# Substitutions in a minibinder against an Emticicia DUF4783 domain-containing protein

Target, possibly one domain of the protein: MKYLMSAIVFIFLTSATRPNDDDSKRSREDNELADRIRMSFRGGNPRMLASCLNQHVELVIDSEKIDFQKISAQQAEQIFKSFFQKNPPLAFQYVYQGASNADLRYSVGTYRSRNKDFLVYILVRRADANKYVIDTIQFREG

Starting binder, 70 residues: QEEELLELILKHFKDFLEIIFKHVPNPEEALKALQDFIEFFKKKISSPELVEKLKKFGEEEFFEYFSSKQ

Folding the sequences together gives this model.
């Protein structure tokens, strides 16, 4: 039943669209990546999403039994293409964003599609002083 | 019925925590992240009992994860 996934999404969605109000922990480059990720999901754009990845990334899509610990961004792009074709986008929202004290950022988003809904877990790492990339992205069906 | 909902909530919570704990190797930083997440939930959930269950579950997962890393 989809109500159980909706209950978790409901808890997150009643919390607001800004999961953290502490902007001192986020640079402009980090916010720009988060926006690019959001636009990629809302447009169902596999190339744009893949452009946010590290050269190699951990990718999980539990509904497809995909679990790669290390896959290239180019290979991930093809998987994203198939994913968006099977699950055309209706909405994407961040429901939680947090940070370690170092170069790690972690977030949860909700991806609603015409087929299934997913929680999307995203781990972002600072690759250098001015660049953030996705190290891990996981799609979990509720 | 309510227990099925709680189990699903805890499953998704566990999945999220495992991602954080895997990638935040310093246990003090990982515990801080857990505590911040619980404080986030306290502001959003009207049920003190559910918040306490989430807190207990999260602390148990934290200790289990970092104990197994010995």
């Amino acid at each position: 039943m989809k109500y159980l996934m909706s209950a978790i999404v409901f808890i997150f969605l009643t919390s607001a669209t800004r999961p953290n109000d502490d902007d001192s922990k986020r640079s402009r480059e980090d916010n720009e990546l988060a926006d690019r990720i959001r636009m990629s999901f809302r447009g169902g754009n596999p190339r744009m999403l893949a452009s946010c990845l590290n050269q190699h990334v951990e990718l999980v899509i539990d509904s497809e039994k995909i679990d790669f610990q290390k896959i290239s961004a180019q290979q991930a792009e093809q998987i994203f293409k198939s994913f968006f074709q099977k699950n055309p986008p209706l909405a994407f929202q961040y429901v939680y964003q947090g940070a370690s004290n170092a170069d790690l950022r972690y977030s949860v988003g909700t991806y609603r599609s015409r087929n299934k809904d997913f929680l999307v877990y995203i781990l972002v790492r600072r690759a250098d002083a001015n660049k953030y990339v996705i190290d891990t992205i996981q799609f979990r069906e509720g | 019925q309510e227990e099925e909902l709680l189990e699903l909530i805890l499953k998704h919570f566990k999945d999220f925590l495992e991602i954080i704990f895997k990638h935040v190797p310093n246990p003090e930083e990982a515990l801080k992240a857990l505590q911040d997440f619980i404080e986030f939930f306290k502001k959003k959930i009207s049920s003190p009992e559910l918040v306490e269950k989430l807190k207990k579950f999260g602390e148990e997962e934290f200790f289990e994860y970092f104990s197994s890393k010995q």

All structures and binding outcomes here were computed, not measured.

## H to Y at positions 12 and 23

With both tyrosines in its first helix, the binder was predicted to underperform the incumbent, the best design so far. Neither design could be placed reliably on the target, so contacts offered no explanation.

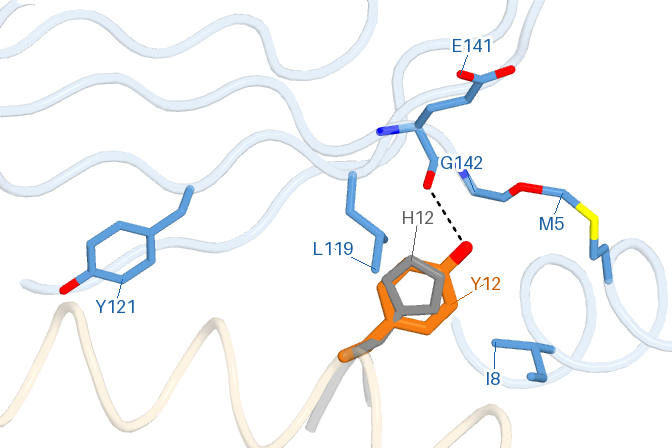
H to Y at binder position 12 near target L119 and Y121, with the old side chain gray, the new orange and target residues blue. Each close-up shows one of several predicted models, with close polar atoms joined by dashes; the discussion ignores those that don't recur across predictions.

## H to K at position 23

This variant's predicted hold was neither firmer nor looser than the incumbent's. Adding a positive charge to the first helix left the binding mode unresolved.

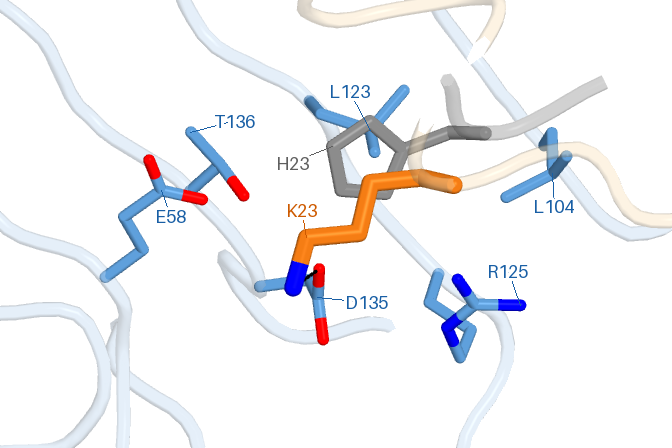
H to K at position 23, with target E58, L123 and D135.

## F to D at position 16, F to L at position 37

The pair brought a predicted loss of affinity. It removed an aromatic ring from each of the first two helices, but neither model was dependable enough to show why that mattered.

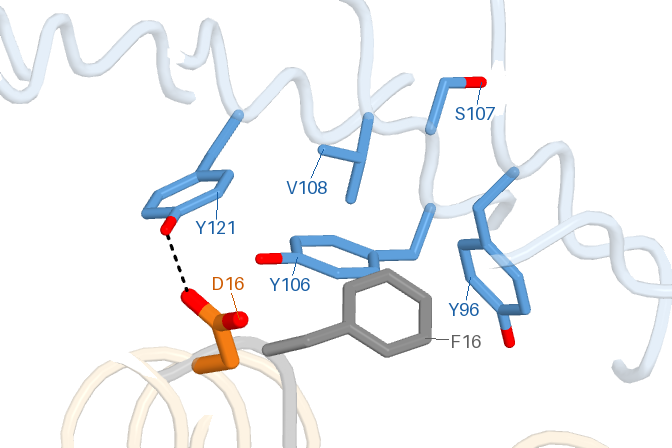
F to D at position 16, with target Y96, Y106 and Y121.

## L to N at position 5, L to G at position 8

The modelled complex was likely looser than the incumbent's. Contacts remained uncertain, although asparagine and glycine both favor helices less than leucine and may have destabilized the first helix.

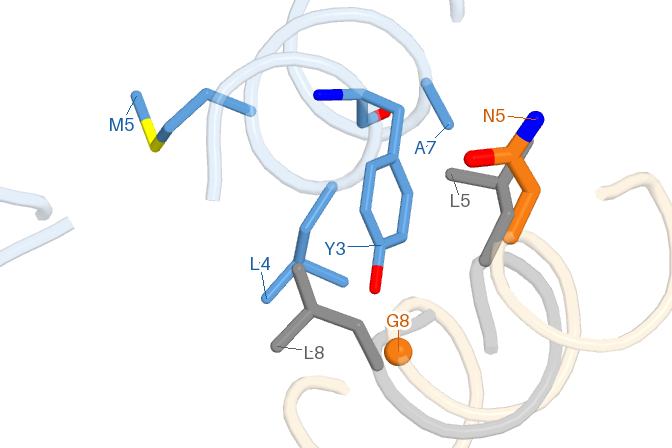
L to N at position 5 and L to G at position 8, with target L4, M5 and A7.

## F to M at position 37, F to H at position 41

The predicted verdict on these second-helix substitutions was unfavorable. With no trustworthy placement before or after, the cause was unclear, and the starting design remained the incumbent.

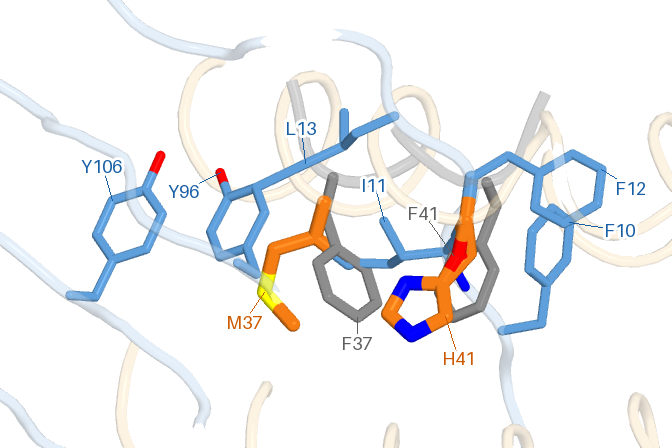
F to M at position 37 and F to H at position 41, with target F12 and Y96 and the old binder overlaid on the new pose.

## L to K at position 8

With this lysine, the binder was predicted to outbind the incumbent, and replaced it. A well-defined complex emerged, yet binder K8 only grazed target G142, too little contact to explain the gain. Removing a hydrophobic side chain may have discouraged competing arrangements.

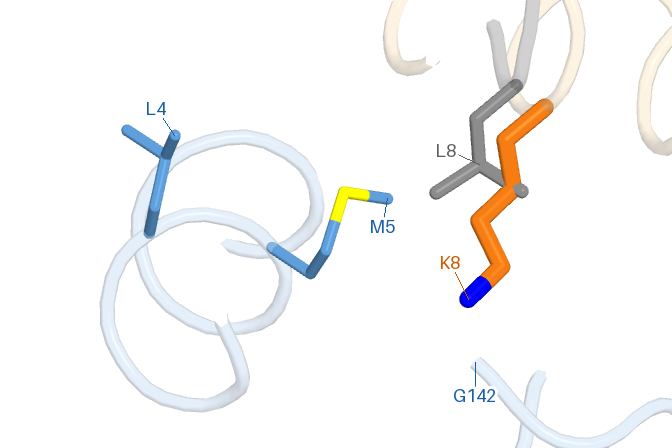
L to K at position 8, with target L4, M5 and G142.

## F to T at position 16, H to Q at position 23

The predicted hold was far looser, and the binding mode became uncertain. Binder F16 had nestled among Y96, Y106, V108 and Y121 on the target's strands, while binder H23 lay against target L123. Threonine was probably too small for that aromatic patch, although the substitutions were not separated.

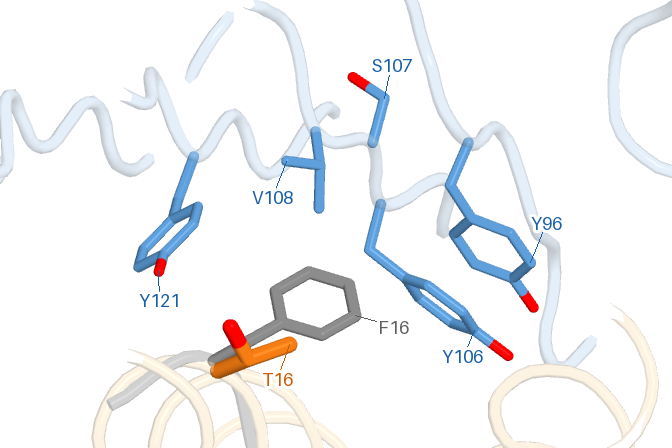
T replacing F at position 16, overlaid on the earlier pose, with target Y96, Y106, V108 and Y121.

## E to Y at position 29, F to W at position 37

Predicted affinity fell sharply, and no reliable placement survived. In the second helix, binder E29 had hydrogen-bonded to target N101, and binder F37 had rested on target Y96. Either larger ring might have disturbed that fit.

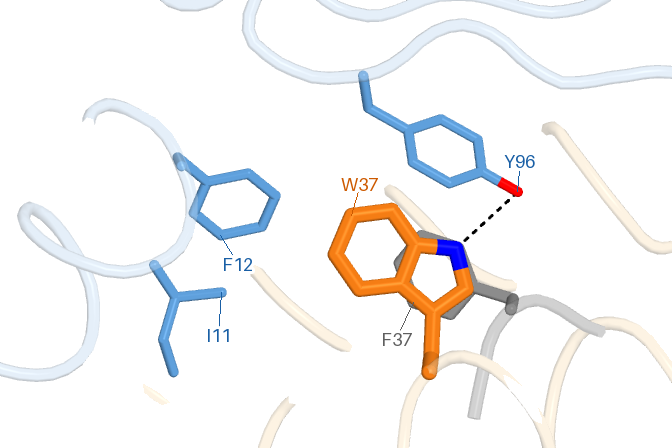
F to W at position 37, with target I11, F12 and Y96.

## L to I at position 5, I to N at position 19

This complex was predicted to be looser, and its geometry was uncertain. Binder L5 had contacted target M5 and I8, while binder I19 covered target Y121, L123 and Q138. Polar asparagine plausibly suited that largely nonpolar site poorly.

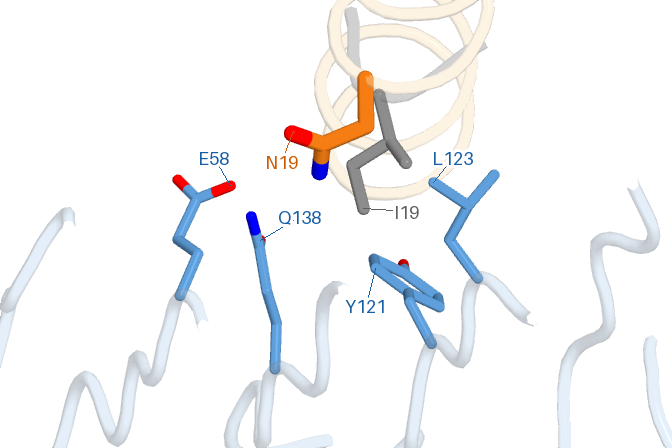
N replacing I at position 19, overlaid on the earlier pose, with target Y121, L123 and Q138.

## K to T at position 8, K to N at position 22

The predicted verdict was strongly unfavorable, with no dependable binding mode. Binder K22 had formed a salt bridge with target E58, which neutral asparagine could not reproduce. The variant also gave up the beneficial K8, so either substitution could have been responsible.

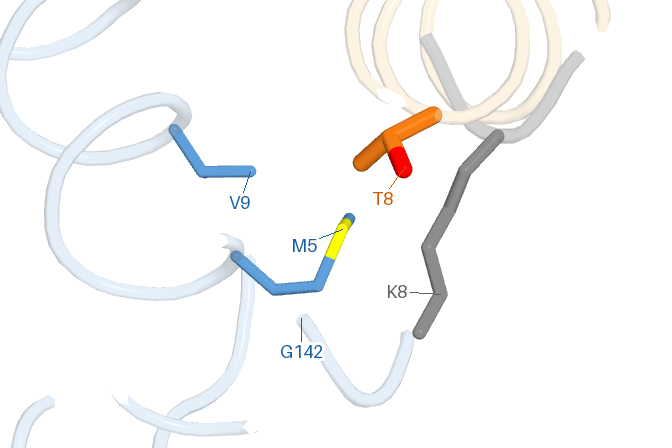
T replacing K at position 8, overlaid on the earlier pose, with target M5, V9 and G142.

## L to E at position 5, D to E at position 15

The binder was predicted to match the incumbent, which was retained. Binder E15 kept the salt bridge to target R140 and gained a hydrogen bond to target Y121, but approached the like-charged target D62. Binder E5 only brushed target M1 and M5. As the binder shifted, its F16 reached target S107 and its K11 escaped the like charge of target R140. Gains and losses may have cancelled.

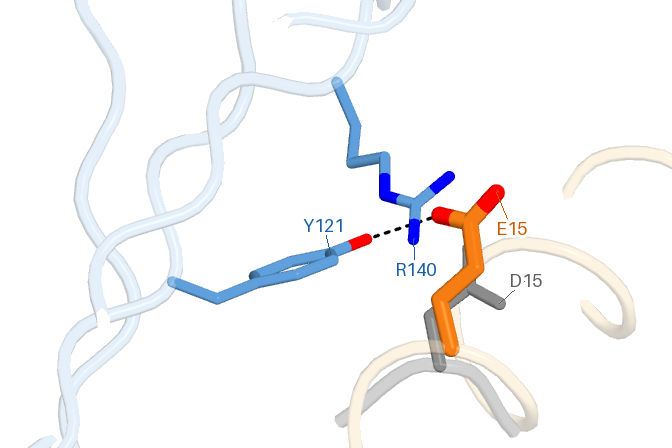
D to E at position 15, with target Y121 and R140.

## F to P at position 16, K to R at position 44

The modelled hold was much looser, and the placement became unreliable. Proline removed binder F16's ring from the target's aromatic patch and probably distorted the first helix. Binder K44 had only skimmed target S15 through R18, making arginine the less likely cause.

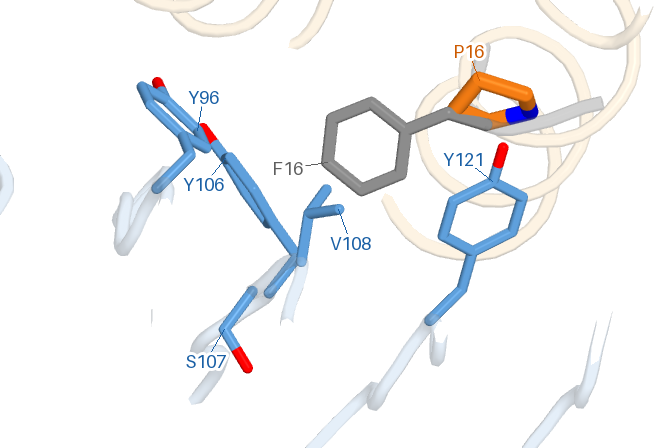
P replacing F at position 16, overlaid on the earlier pose, with target Y96, Y106, V108 and Y121.

## I to M at position 19, F to L at position 41

The pair gave a large predicted affinity gain and became the incumbent. Binder M19 kept isoleucine's contacts with target Y121, L123 and Q138 and added I122 and T136, suggesting that a longer, flexible side chain fitted these strands better.

Binder L41 made no steady target contact, but binder F37 took over F41's contact with target F12. Binder I9 and H23 reached target I8 and T136, respectively, while binder F16 left target Y106. Neither substitution could be credited alone.

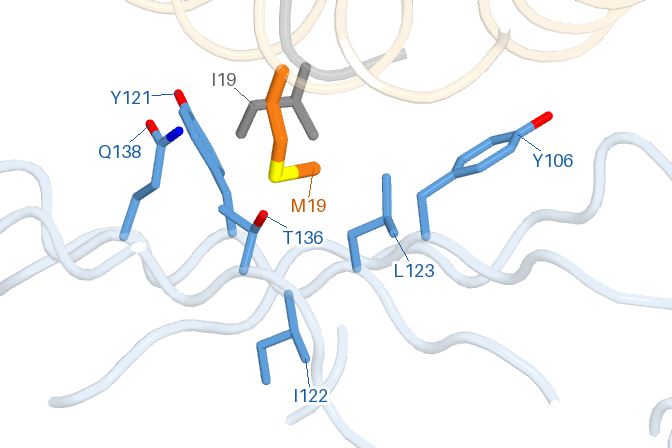
I to M at position 19, with target Y121, I122, L123, T136 and Q138.

## L to T at position 5, E to S at position 29

The complex was predicted to be far looser. Binder L5 had leaned on target A7, which threonine barely reached. Binder S29 lacked glutamate's hydrogen bond to target N101, probably being too short. Binder M19 and H23 also lost target I122 and T136, respectively.

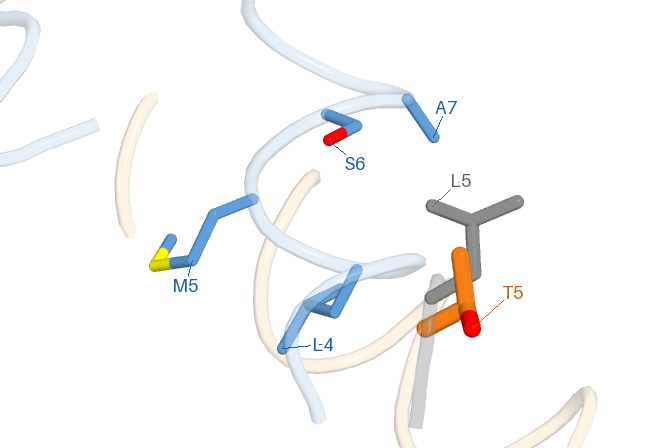
L to T at position 5, with target L4, M5 and A7.

## K to E at position 8, I to L at position 45

The predicted verdict was decidedly unfavorable, and the contacts did not explain it. Binder position 8 stayed marginal, brushing target G142 instead of L4, and loop residue 45 still met target I11. Binder K11 even moved away from the like-charged target R140.

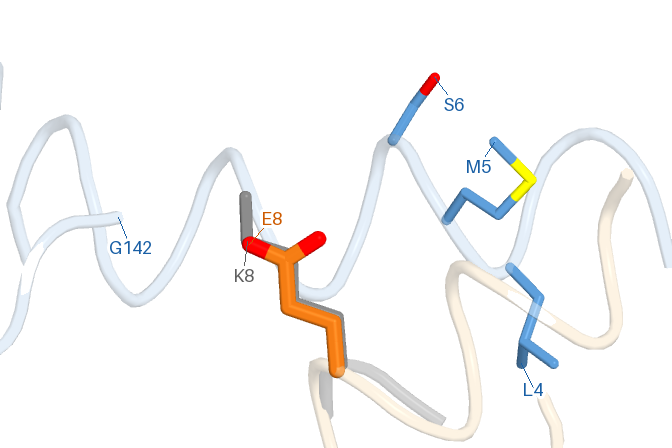
K to E at position 8, with target L4, M5 and G142.

## L to V at position 5, I to M at position 9

This binder was expected to bind about as well as the incumbent, which stayed. Binder V5 lost leucine's packing against target A7, while binder residue 9 moved from target I8 to A7. This end of the helix seemed to tolerate some hydrophobic reshuffling.

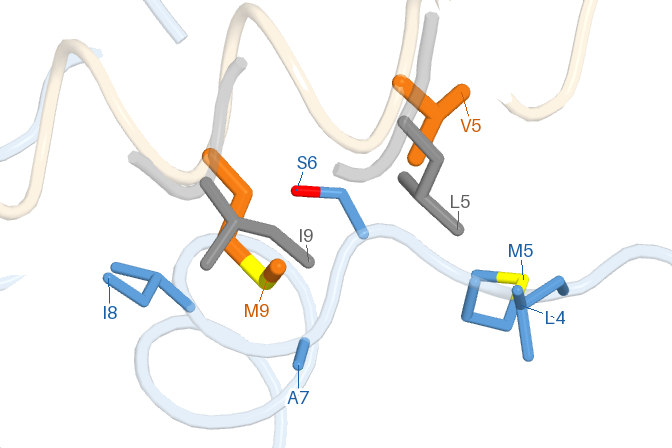
L to V at position 5 and I to M at position 9, with target L4, A7 and I8.

## H to K at positions 12 and 23

The predicted hold was firmer, making this variant the incumbent. Binder K12 preserved histidine's contact with target L119 and backbone hydrogen bond to target Y121, and added a hydrogen bond to the backbone of target E141. Binder K23 kept its contact with target L123 and traded a hydrogen bond to target T136 for salt bridges with target E58 and D135.

Lysine's long chain and charged tip plausibly suited both sites. K23 alone had been neutral in the starting design, so the gain may have required K12 or the intervening substitutions.

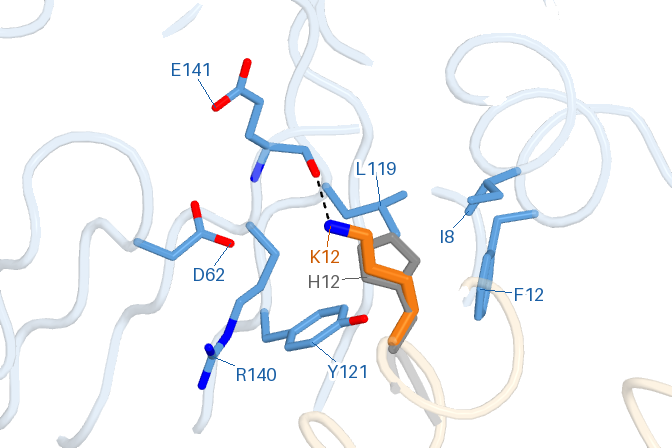
H to K at position 12, with target L119, Y121 and E141.

## F to I at position 40, K to W at position 44

Predicted affinity dropped steeply. Binder F40 had spanned target V95 and Y96, whereas the smaller isoleucine reached only Y96. Binder W44 met target S15 just as lysine had, and binder M19 lost target I122. Reduced packing was a plausible cause.

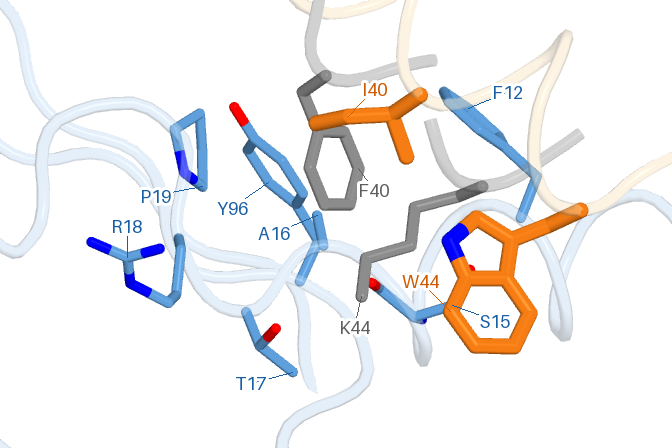
F to I at position 40 and K to W at position 44, with target F12, S15 and Y96.

## The best design and what the predictions favored

The best design carried K8, K12, M19, K23 and L41. It had a confidently modelled interface and was predicted to bind far better than the start.

Final sequence: QEEELLEKILKKFKDFLEMIFKKVPNPEEALKALQDFIEFLKKKISSPELVEKLKKFGEEEFFEYFSSKQ

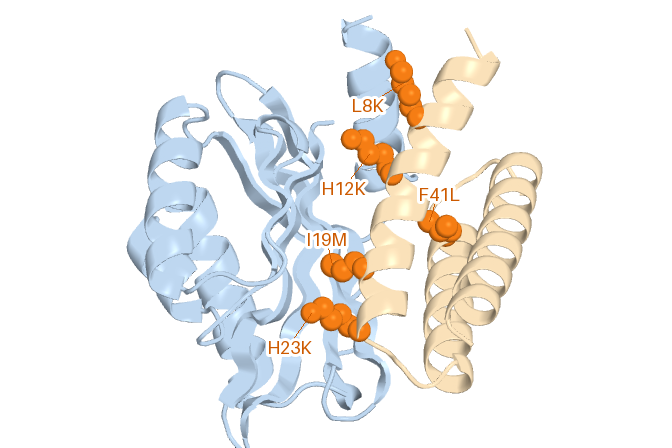
The final complex, with the target pale blue, the binder pale orange and side chains differing from the start as orange spheres.

The predictions favored a hydrophobic center against the target's strands: binder F16 among target Y96, V108 and Y121, binder M19 across target Y121 to L123, and binder F37 and F40 beside target Y96. Around it they favored long polar side chains, with binder K22 and K23 facing target E58 and D135, binder K12 reaching the backbone of target E141, and binder E29 meeting target N101. An acid at binder position 15 complemented target R140, and lysine was preferred at position 8 despite little direct contact.

The changes to avoid were small, polar or helix-breaking residues at binder positions 16 and 19, replacement of F37 or F40, and loss of charge at 8, 22 or 29. Most of that evidence came from paired substitutions, leaving each position's share uncertain.